# Side-chain swaps in an antibody Fv against a NifB/NifX family protein

The target is a NifB/NifX family molybdenum-iron cluster-binding protein from Veillonella montpellierensis: MKIAVTYENGQIFQHFGKSKQWKVYEVENGRSTTSCVLDVEAEGHTARVQFLMDHHIDTVVCGGIGGPALAALKAANITVYPGHTGDADAVVEQVITGAIVADENYTPHTCHHGKN

The starting Fv, numbered sequentially along each chain: VH: QVQLTESGPGLVAPSQSLSITCTVSGFSLTSYLVHWVRQPPGKGLEWLVVIWDDGNKNYNSALKSRLSISKDNSKSQVFLKMNSLQTDDTAMYYCARDVVFDYWGQGTTLTVSS VL: DIELTQSPATLSVTPGDSVSLSCRASQSVLKFLHWYQQKSHESPRLLIKYATMLMSGIPSRFSGSGSGTDFTLSINSVETEDFGMYFCQQSNIDENTFGGGTKLEIK

A model of the two together, with the target as the first chain:
Amino acid sequence: MKIAVTYENGQIFQHFGKSKQWKVYEVENGRSTTSCVLDVEAEGHTARVQFLMDHHIDTVVCGGIGGPALAALKAANITVYPGHTGDADAVVEQVITGAIVADENYTPHTCHHGKN
Amino acid sequence: QVQLTESGPGLVAPSQSLSITCTVSGFSLTSYLVHWVRQPPGKGLEWLVVIWDDGNKNYNSALKSRLSISKDNSKSQVFLKMNSLQTDDTAMYYCARDVVFDYWGQGTTLTVSS
Amino acid sequence: DIELTQSPATLSVTPGDSVSLSCRASQSVLKFLHWYQQKSHESPRLLIKYATMLMSGIPSRFSGSGSGTDFTLSINSVETEDFGMYFCQQSNIDENTFGGGTKLEIK
């Protein structure tokens, strides 16, 4: 299982389409085995969704995310935990242990800057 | 399970307006977007418009001046209106769910004729 | 506006043949390209999403490839139930666009 987090300086970054880094965790047998920080090479949410598909990411943890990006991730069979803040490693541990709760009532950002 | 069902007037005179309804079940309109797509007899598919879960909309730019979309989340209904109908608006009209059109309705036929 | 050009317009084959259907975009749509089958008197059915992801319940003889502007739907050993129309559709840009379709028919 692979988990990706929108990432900056140990923290979950709050704007999905503007995040400059991913932190990617490899998870086996309920434990993180390796992690790495990768730079985002392209702008916008569509390039980020393609990156996640190309890297076979199963789960995304993020802060704020626009409706178009969230819909694209869900349709790509990627589980999304939006609306999180704070320490990236700590929130990812909640995903790994099953302690994280999906917010089915999460409200995506409604401000469309030329198509999120 | 997931289902979409279109209903409309069937036959409409030129220059009049189309009003058609997509009734959905098995999912919430607050969680999924819904599209309208049409298909003239013997021809290909033409995307018309989308209404997002948050109520935002995107239109086929060639048709935008004639199209209107709205929804009622509590009734699980999406509404399409098209003004100034012409005979070449004769088509099967479908609603479809999500960004990848994973579920389609059965369609409703619109004939524009005197 | 994105144009999707499907070729050939009609493909006549014998059951058991393997075929490839082409979809070309006028500008990059990344992997945001999806394939639909439409049999006579039926609604379209999603076969493949995001260029390569086969939908549940679709036979494994169907596969998709490509990224950017050039995409292919392949059917390995066509069966009689596969005859019909095939459409590609892009979702990378604000407006969704369908290709003109390819008719797969019996020779």

Every structure here, and every gain, loss or lack of change in binding, is computed rather than measured.

1. The first candidate carries light-chain D94K, in CDR-L3, where the aspartate packs against target K115. Relative to the starting design, the swap is likely to be very detrimental to binding. The model cannot place the variant reliably, so its contacts are unknown. Putting a positive charge beside a target lysine may cause repulsion.

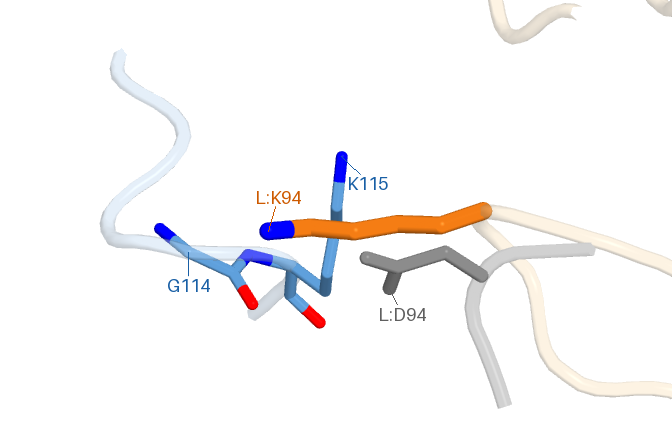
Light-chain D94K overlaid on the earlier pose near target G114 and K115, with the old side chain gray, the new one orange and target residues blue. Here and below, any dashes link polar atoms that lie close in one sampled model; a bond that most other predictions lack is treated as absent in the text.

2. Light-chain L30I, K31N and F32L come together in CDR-L1. L30 rests on target T46 and Q50, and F32 on T46 and V49. K31 packs against Q50, makes a backbone hydrogen bond to it and forms a salt bridge with target D54. Following these swaps, predicted binding is sharply reduced. No dependable pose emerges. Reshaping consecutive residues may spoil the loop's fit against this helix, though no single swap can be blamed.

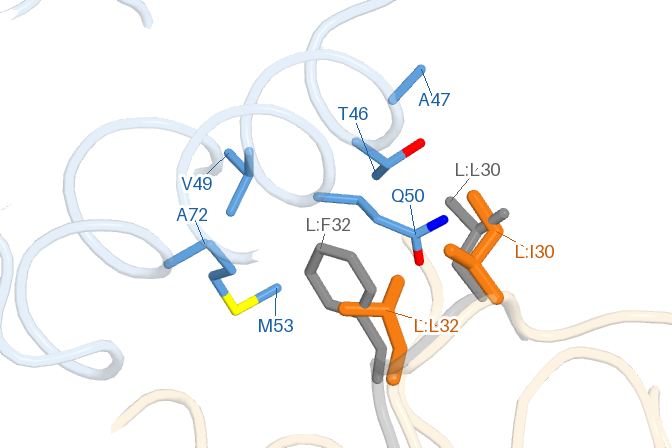
Light-chain L30I and F32L overlaid on the earlier pose, with target T46, V49 and Q50.

3. This candidate combines heavy-chain D98Y with light-chain F32E and K49F. D98 grazes target A75, F32 covers T46 and V49, and the framework residue K49 hydrogen-bonds to N77 and the backbone of A75. The variant is predicted to be a much weaker binder than the best design so far. Its placement is uncertain. Plausible costs are a charge on a largely nonpolar patch and a phenylalanine that cannot supply lysine's hydrogen bonds.

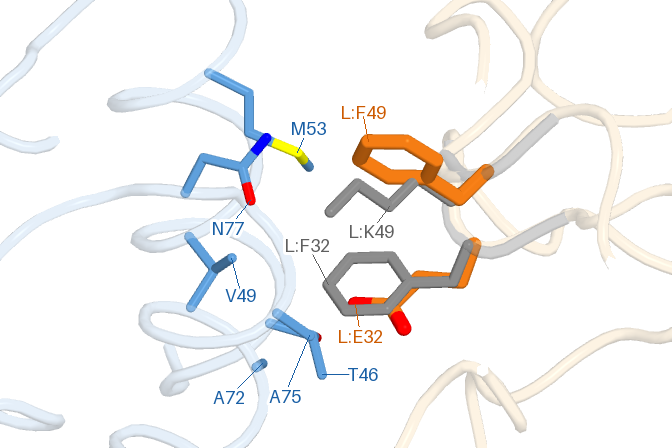
Light-chain K49F and F32E overlaid on the earlier pose, with target T46, V49, A75 and N77.

4. Light-chain Y50W alters a CDR-L2 tyrosine that packs on target M53, A75 and A76 and hydrogen-bonds to the backbone of A72. The swap is likely to harm binding severely compared with the best design so far. No convincing complex forms in the model. Tryptophan is still aromatic, but it is bulkier and lacks the hydroxyl, suggesting that the site needs tyrosine's particular shape and hydrogen bond.

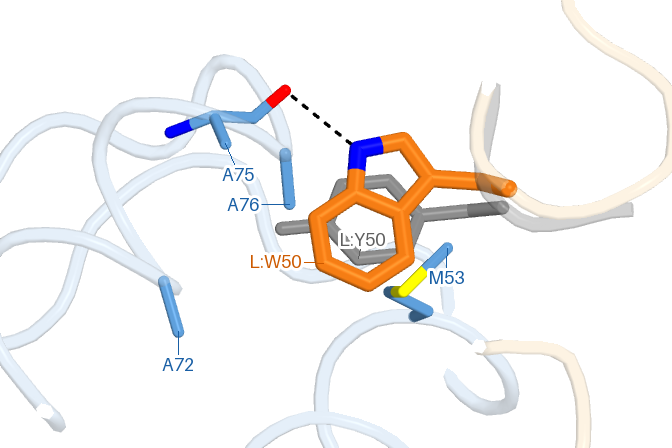
Light-chain Y50W with target M53, A72, A75 and A76.

5. Heavy-chain V99A joins light-chain N92P and D94N. V99, in CDR-H3, sits on target A71, while N92 brushes T46 and D94 lies against K115. After these swaps, predicted binding falls steeply. The pose is unresolved. Alanine offers less packing surface, proline constrains the backbone and asparagine removes a charge beside a lysine, so any of them could contribute.

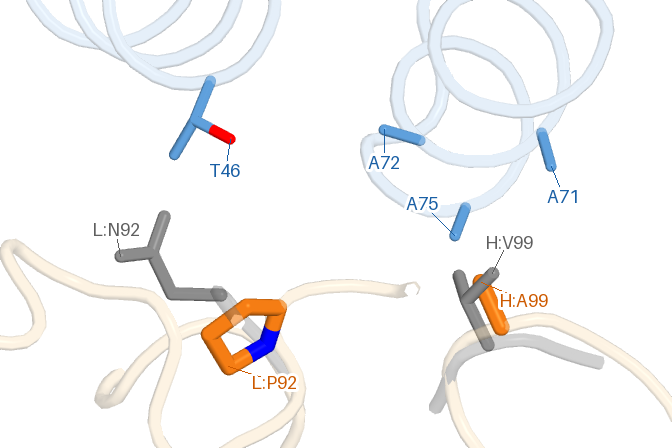
Heavy-chain V99A and light-chain N92P with target T46 and A71.

6. Heavy-chain D54L replaces a CDR-H2 aspartate that only skims target T110. This variant is predicted to bind about as well as the best design so far, and the swap is not kept. The leucine packs on target P108. Nonpolar contact with proline is chemically reasonable, but apparently adds little at this edge of the interface.

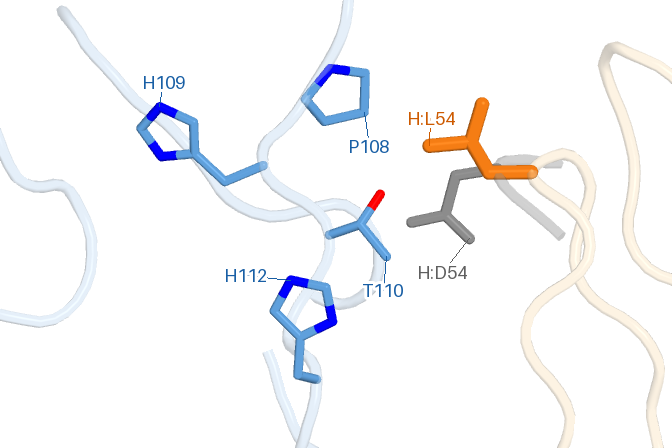
Heavy-chain D54L with target P108 and T110.

7. Heavy-chain N58T is combined with light-chain M53R and N92L. N58 has no stable target contact, light-chain M53 lightly touches target A76 and N77, and N92 grazes T46. Against the best design so far, the combination is likely to be highly unfavorable for binding. The model gives no trustworthy arrangement, and such faint original contacts do not explain the loss.

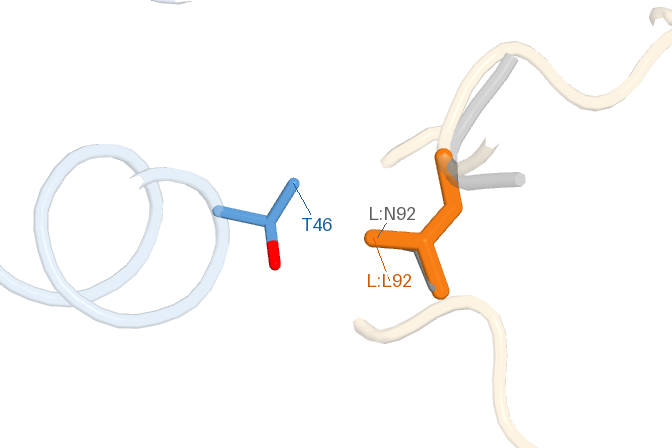
Light-chain N92L overlaid on the earlier pose beside target T46.

8. Light-chain K31N now appears alone, replacing the lysine that engages target Q50 and D54. Following the swap, predicted binding is essentially unaltered, and the starting design stays in place. Asparagine keeps the packing and backbone hydrogen bond with Q50 but loses the salt bridge, while light-chain M53 gains packing on target M53. The salt bridge therefore seems dispensable, or offset by the new contact. This also casts suspicion on L30I and F32L in candidate 2.

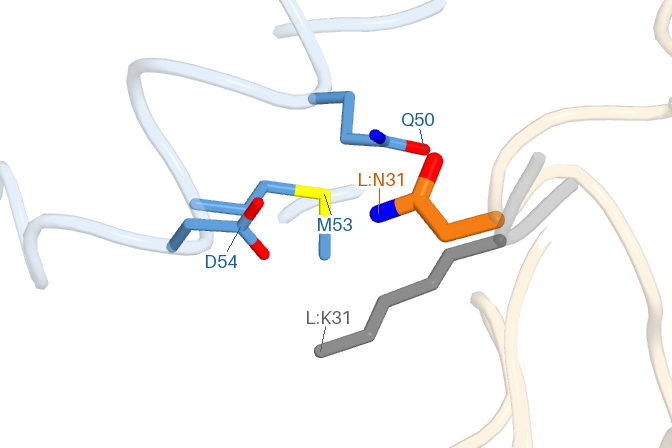
Light-chain K31N with target Q50, M53 and D54.

9. Light-chain M53T shortens the CDR-L2 methionine that just reaches target A76 and N77. The variant is expected to be a far weaker binder than the best design so far. It has no reliable pose, and the slight original contacts do not account for that. Methionine may offer a flexible, nonpolar reach that neither threonine nor the earlier arginine reproduces.

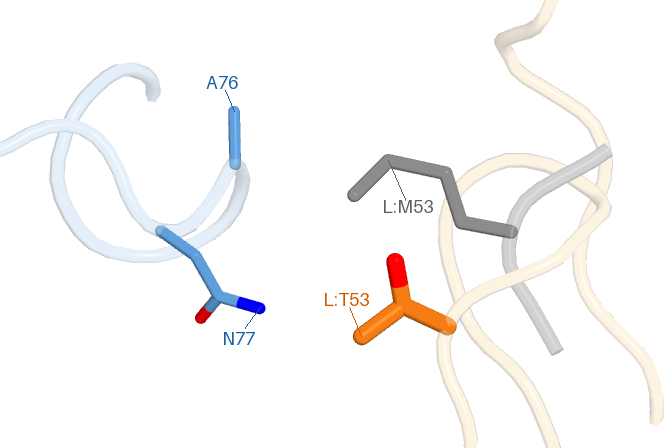
Light-chain M53T with target A76 and N77.

10. Heavy-chain V100P accompanies light-chain L30I and Y50T. V100 packs on target A75, L30 on T46 and Q50, and Y50 on M53, A75 and A76, with a hydrogen bond to A72. Together the swaps are likely to be strongly detrimental to binding relative to the best design so far. The complex is poorly defined. Threonine probably cannot span the tyrosine's site, and proline may distort CDR-H3, but their effects cannot be separated from that of L30I.

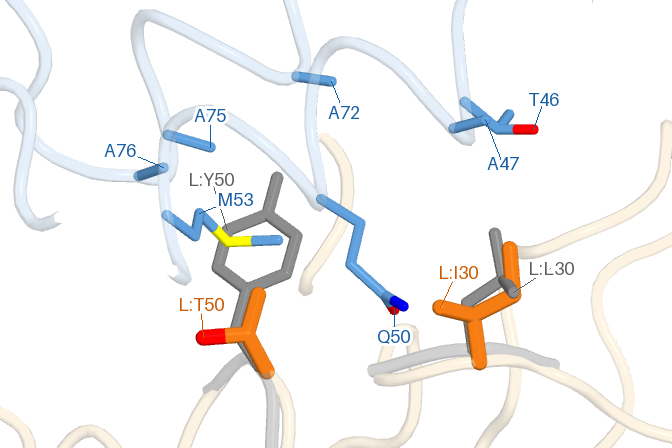
Light-chain Y50T and L30I overlaid on the earlier pose, with target T46, Q50, M53, A72, A75 and A76.

11. This candidate makes heavy-chain D54L and N56E plus light-chain K31Q. Heavy-chain D54 skims target T110, N56 makes no lasting contact, and K31 engages target Q50 and D54. With these swaps, predicted binding is greatly reduced. No clear pose is found. D54L was neutral alone, which points to the other swaps or the combination. Losing the salt bridge is an unlikely full explanation, since K31N tolerated that.

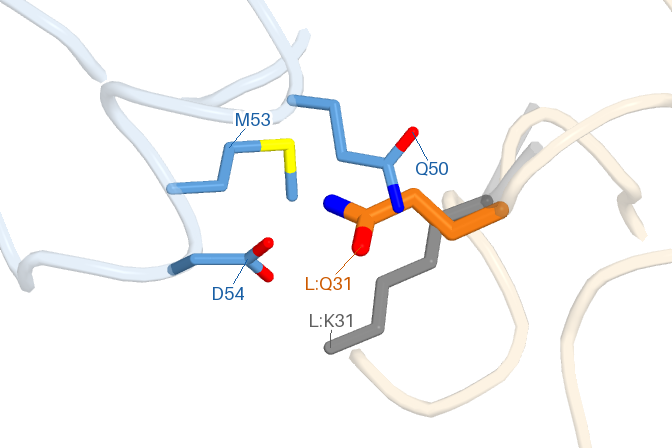
Light-chain K31Q with target Q50, M53 and D54.

12. Heavy-chain N58D puts a negative charge at a CDR-H2 position with no steady hold on the target. The variant is predicted to be a stronger binder and becomes the best design so far. The aspartate hydrogen-bonds to target H112. A carboxylate is a good acceptor for histidine, and this nearly shape-preserving swap probably adds the bond without disturbing existing packing.

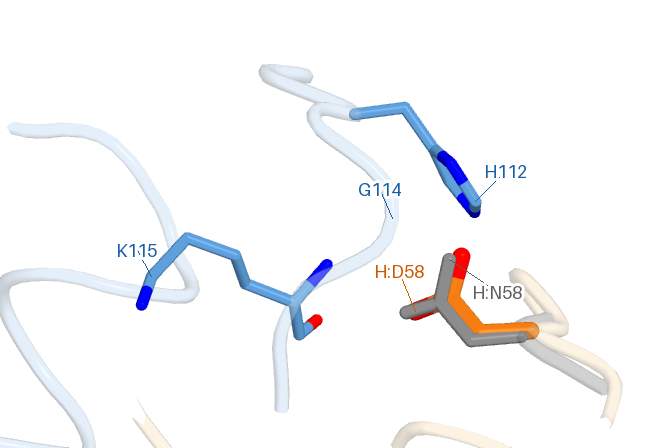
Heavy-chain N58D with target H112, G114 and K115.

13. Light-chain N92V is made on the N58D design, in which N92 packs against target T46 and hydrogen-bonds to it. Relative to that design, the swap is likely to be very damaging to binding. The variant cannot be positioned with confidence. Valine's side chain cannot hydrogen-bond, nor can the proline and leucine tried earlier, so a polar partner for T46 appears important.

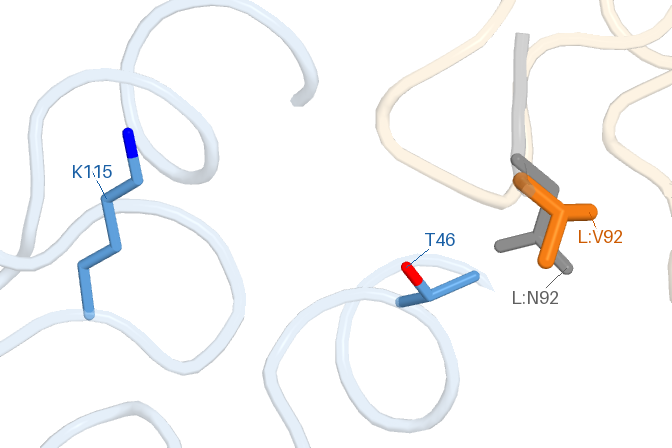
Light-chain N92V with target T46 and K115.

14. Heavy-chain D54A and N56G are combined with light-chain I93T. Here heavy-chain D54 has no persistent contact, N56 brushes target T110 and H112, and I93 grazes K115. Following these swaps, predicted binding is enhanced, and all three join N58D in the best design so far. A54 and T93 make no stable contacts, and G56 only skims target N116, so new contacts do not explain the gain. Smaller side chains may ease crowding near the target's C-terminal tail, but no swap can be credited individually.

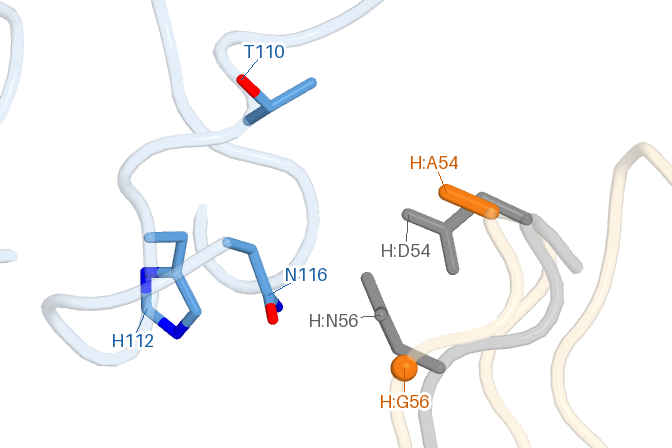
Heavy-chain N56G and D54A with target T110, H112 and N116.

15. Light-chain K31F, N92V and D94T come next. K31 holds target Q50 and D54, N92 hydrogen-bonds to T46, and D94 now lightly touches H113. This variant is predicted to bind far more weakly than the best design so far. Its binding geometry is undetermined. N92V was damaging alone and may suffice to explain the result, leaving the other swaps hard to judge.

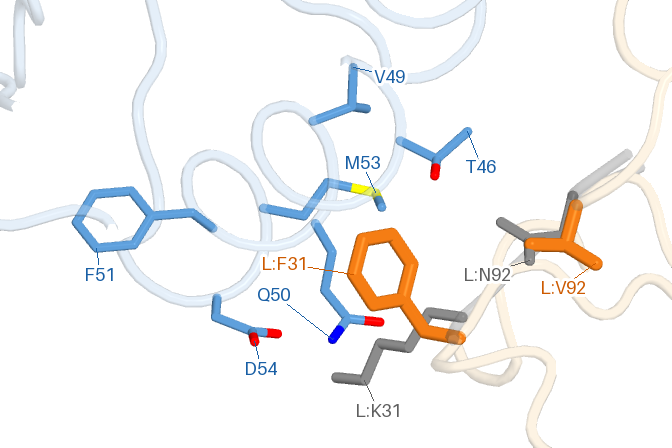
Light-chain K31F and N92V overlaid on the earlier pose, with target T46, Q50 and D54.

16. Heavy-chain D58Y is combined with light-chain L30I and Y50I. D58 now only grazes target H113, L30 rests on T46 and Q50, and Y50 retains its packing and its hydrogen bond to A72. Compared with the best design so far, the set is likely to be severely detrimental to binding. No credible pose results. Isoleucine lacks tyrosine's ring and hydroxyl, consistent with the other losses at position 50, although its share is not isolated.

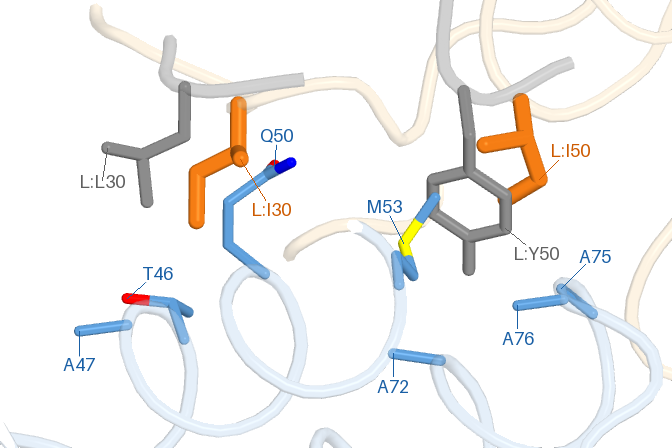
Light-chain Y50I and L30I overlaid on the earlier pose, with target T46, Q50, M53, A72, A75 and A76.

The best design overall is candidate 14, carrying heavy-chain D54A, N56G and N58D and light-chain I93T. It is predicted to bind better than the start, with moderate confidence in the modelled interface.

Its sequence is: VH: QVQLTESGPGLVAPSQSLSITCTVSGFSLTSYLVHWVRQPPGKGLEWLVVIWDAGGKDYNSALKSRLSISKDNSKSQVFLKMNSLQTDDTAMYYCARDVVFDYWGQGTTLTVSS VL: DIELTQSPATLSVTPGDSVSLSCRASQSVLKFLHWYQQKSHESPRLLIKYATMLMSGIPSRFSGSGSGTDFTLSINSVETEDFGMYFCQQSNTDENTFGGGTKLEIK

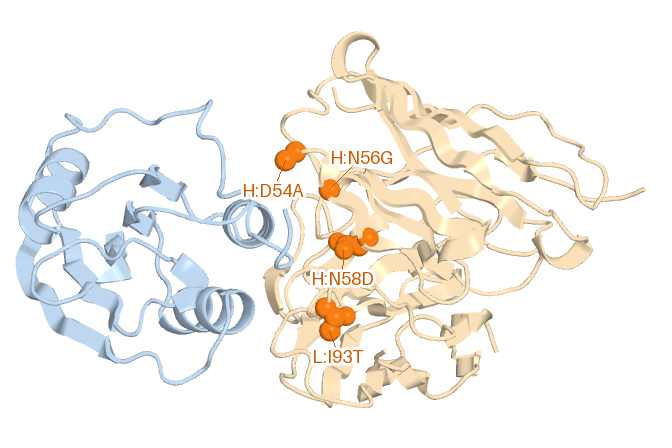
The final complex, with the target pale blue, the binder pale orange and side chains that differ from the start as orange spheres.

For this target, the predictions favor preserving the contacts with its helices. The best-supported light-chain choices are tyrosine at 50, for packing and a hydrogen bond to target A72; methionine at 53, which ends up packing on A76; and asparagine at 92, as a polar partner for T46. Light-chain position 31 accepts lysine or asparagine against Q50.

Light-chain L30 and F32 supply nonpolar cover for target T46, V49 and Q50, and light-chain K49 donates hydrogen bonds to A75 and N77. Heavy-chain W52, V99 and V100 provide nonpolar packing on P68, A71 and A75. None of these was swapped alone, and W52 was never changed, so the case for keeping them is less direct.

The predicted gains come from the periphery: aspartate at heavy-chain 58, although its bond to target H112 does not persist in the final model, and smaller residues at heavy-chain 54 and 56 and light-chain 93, taken together. In the light chain, the predictions argue against lysine at 94, a nonpolar residue at 92, threonine at 53 and replacing Y50, even with another aromatic residue.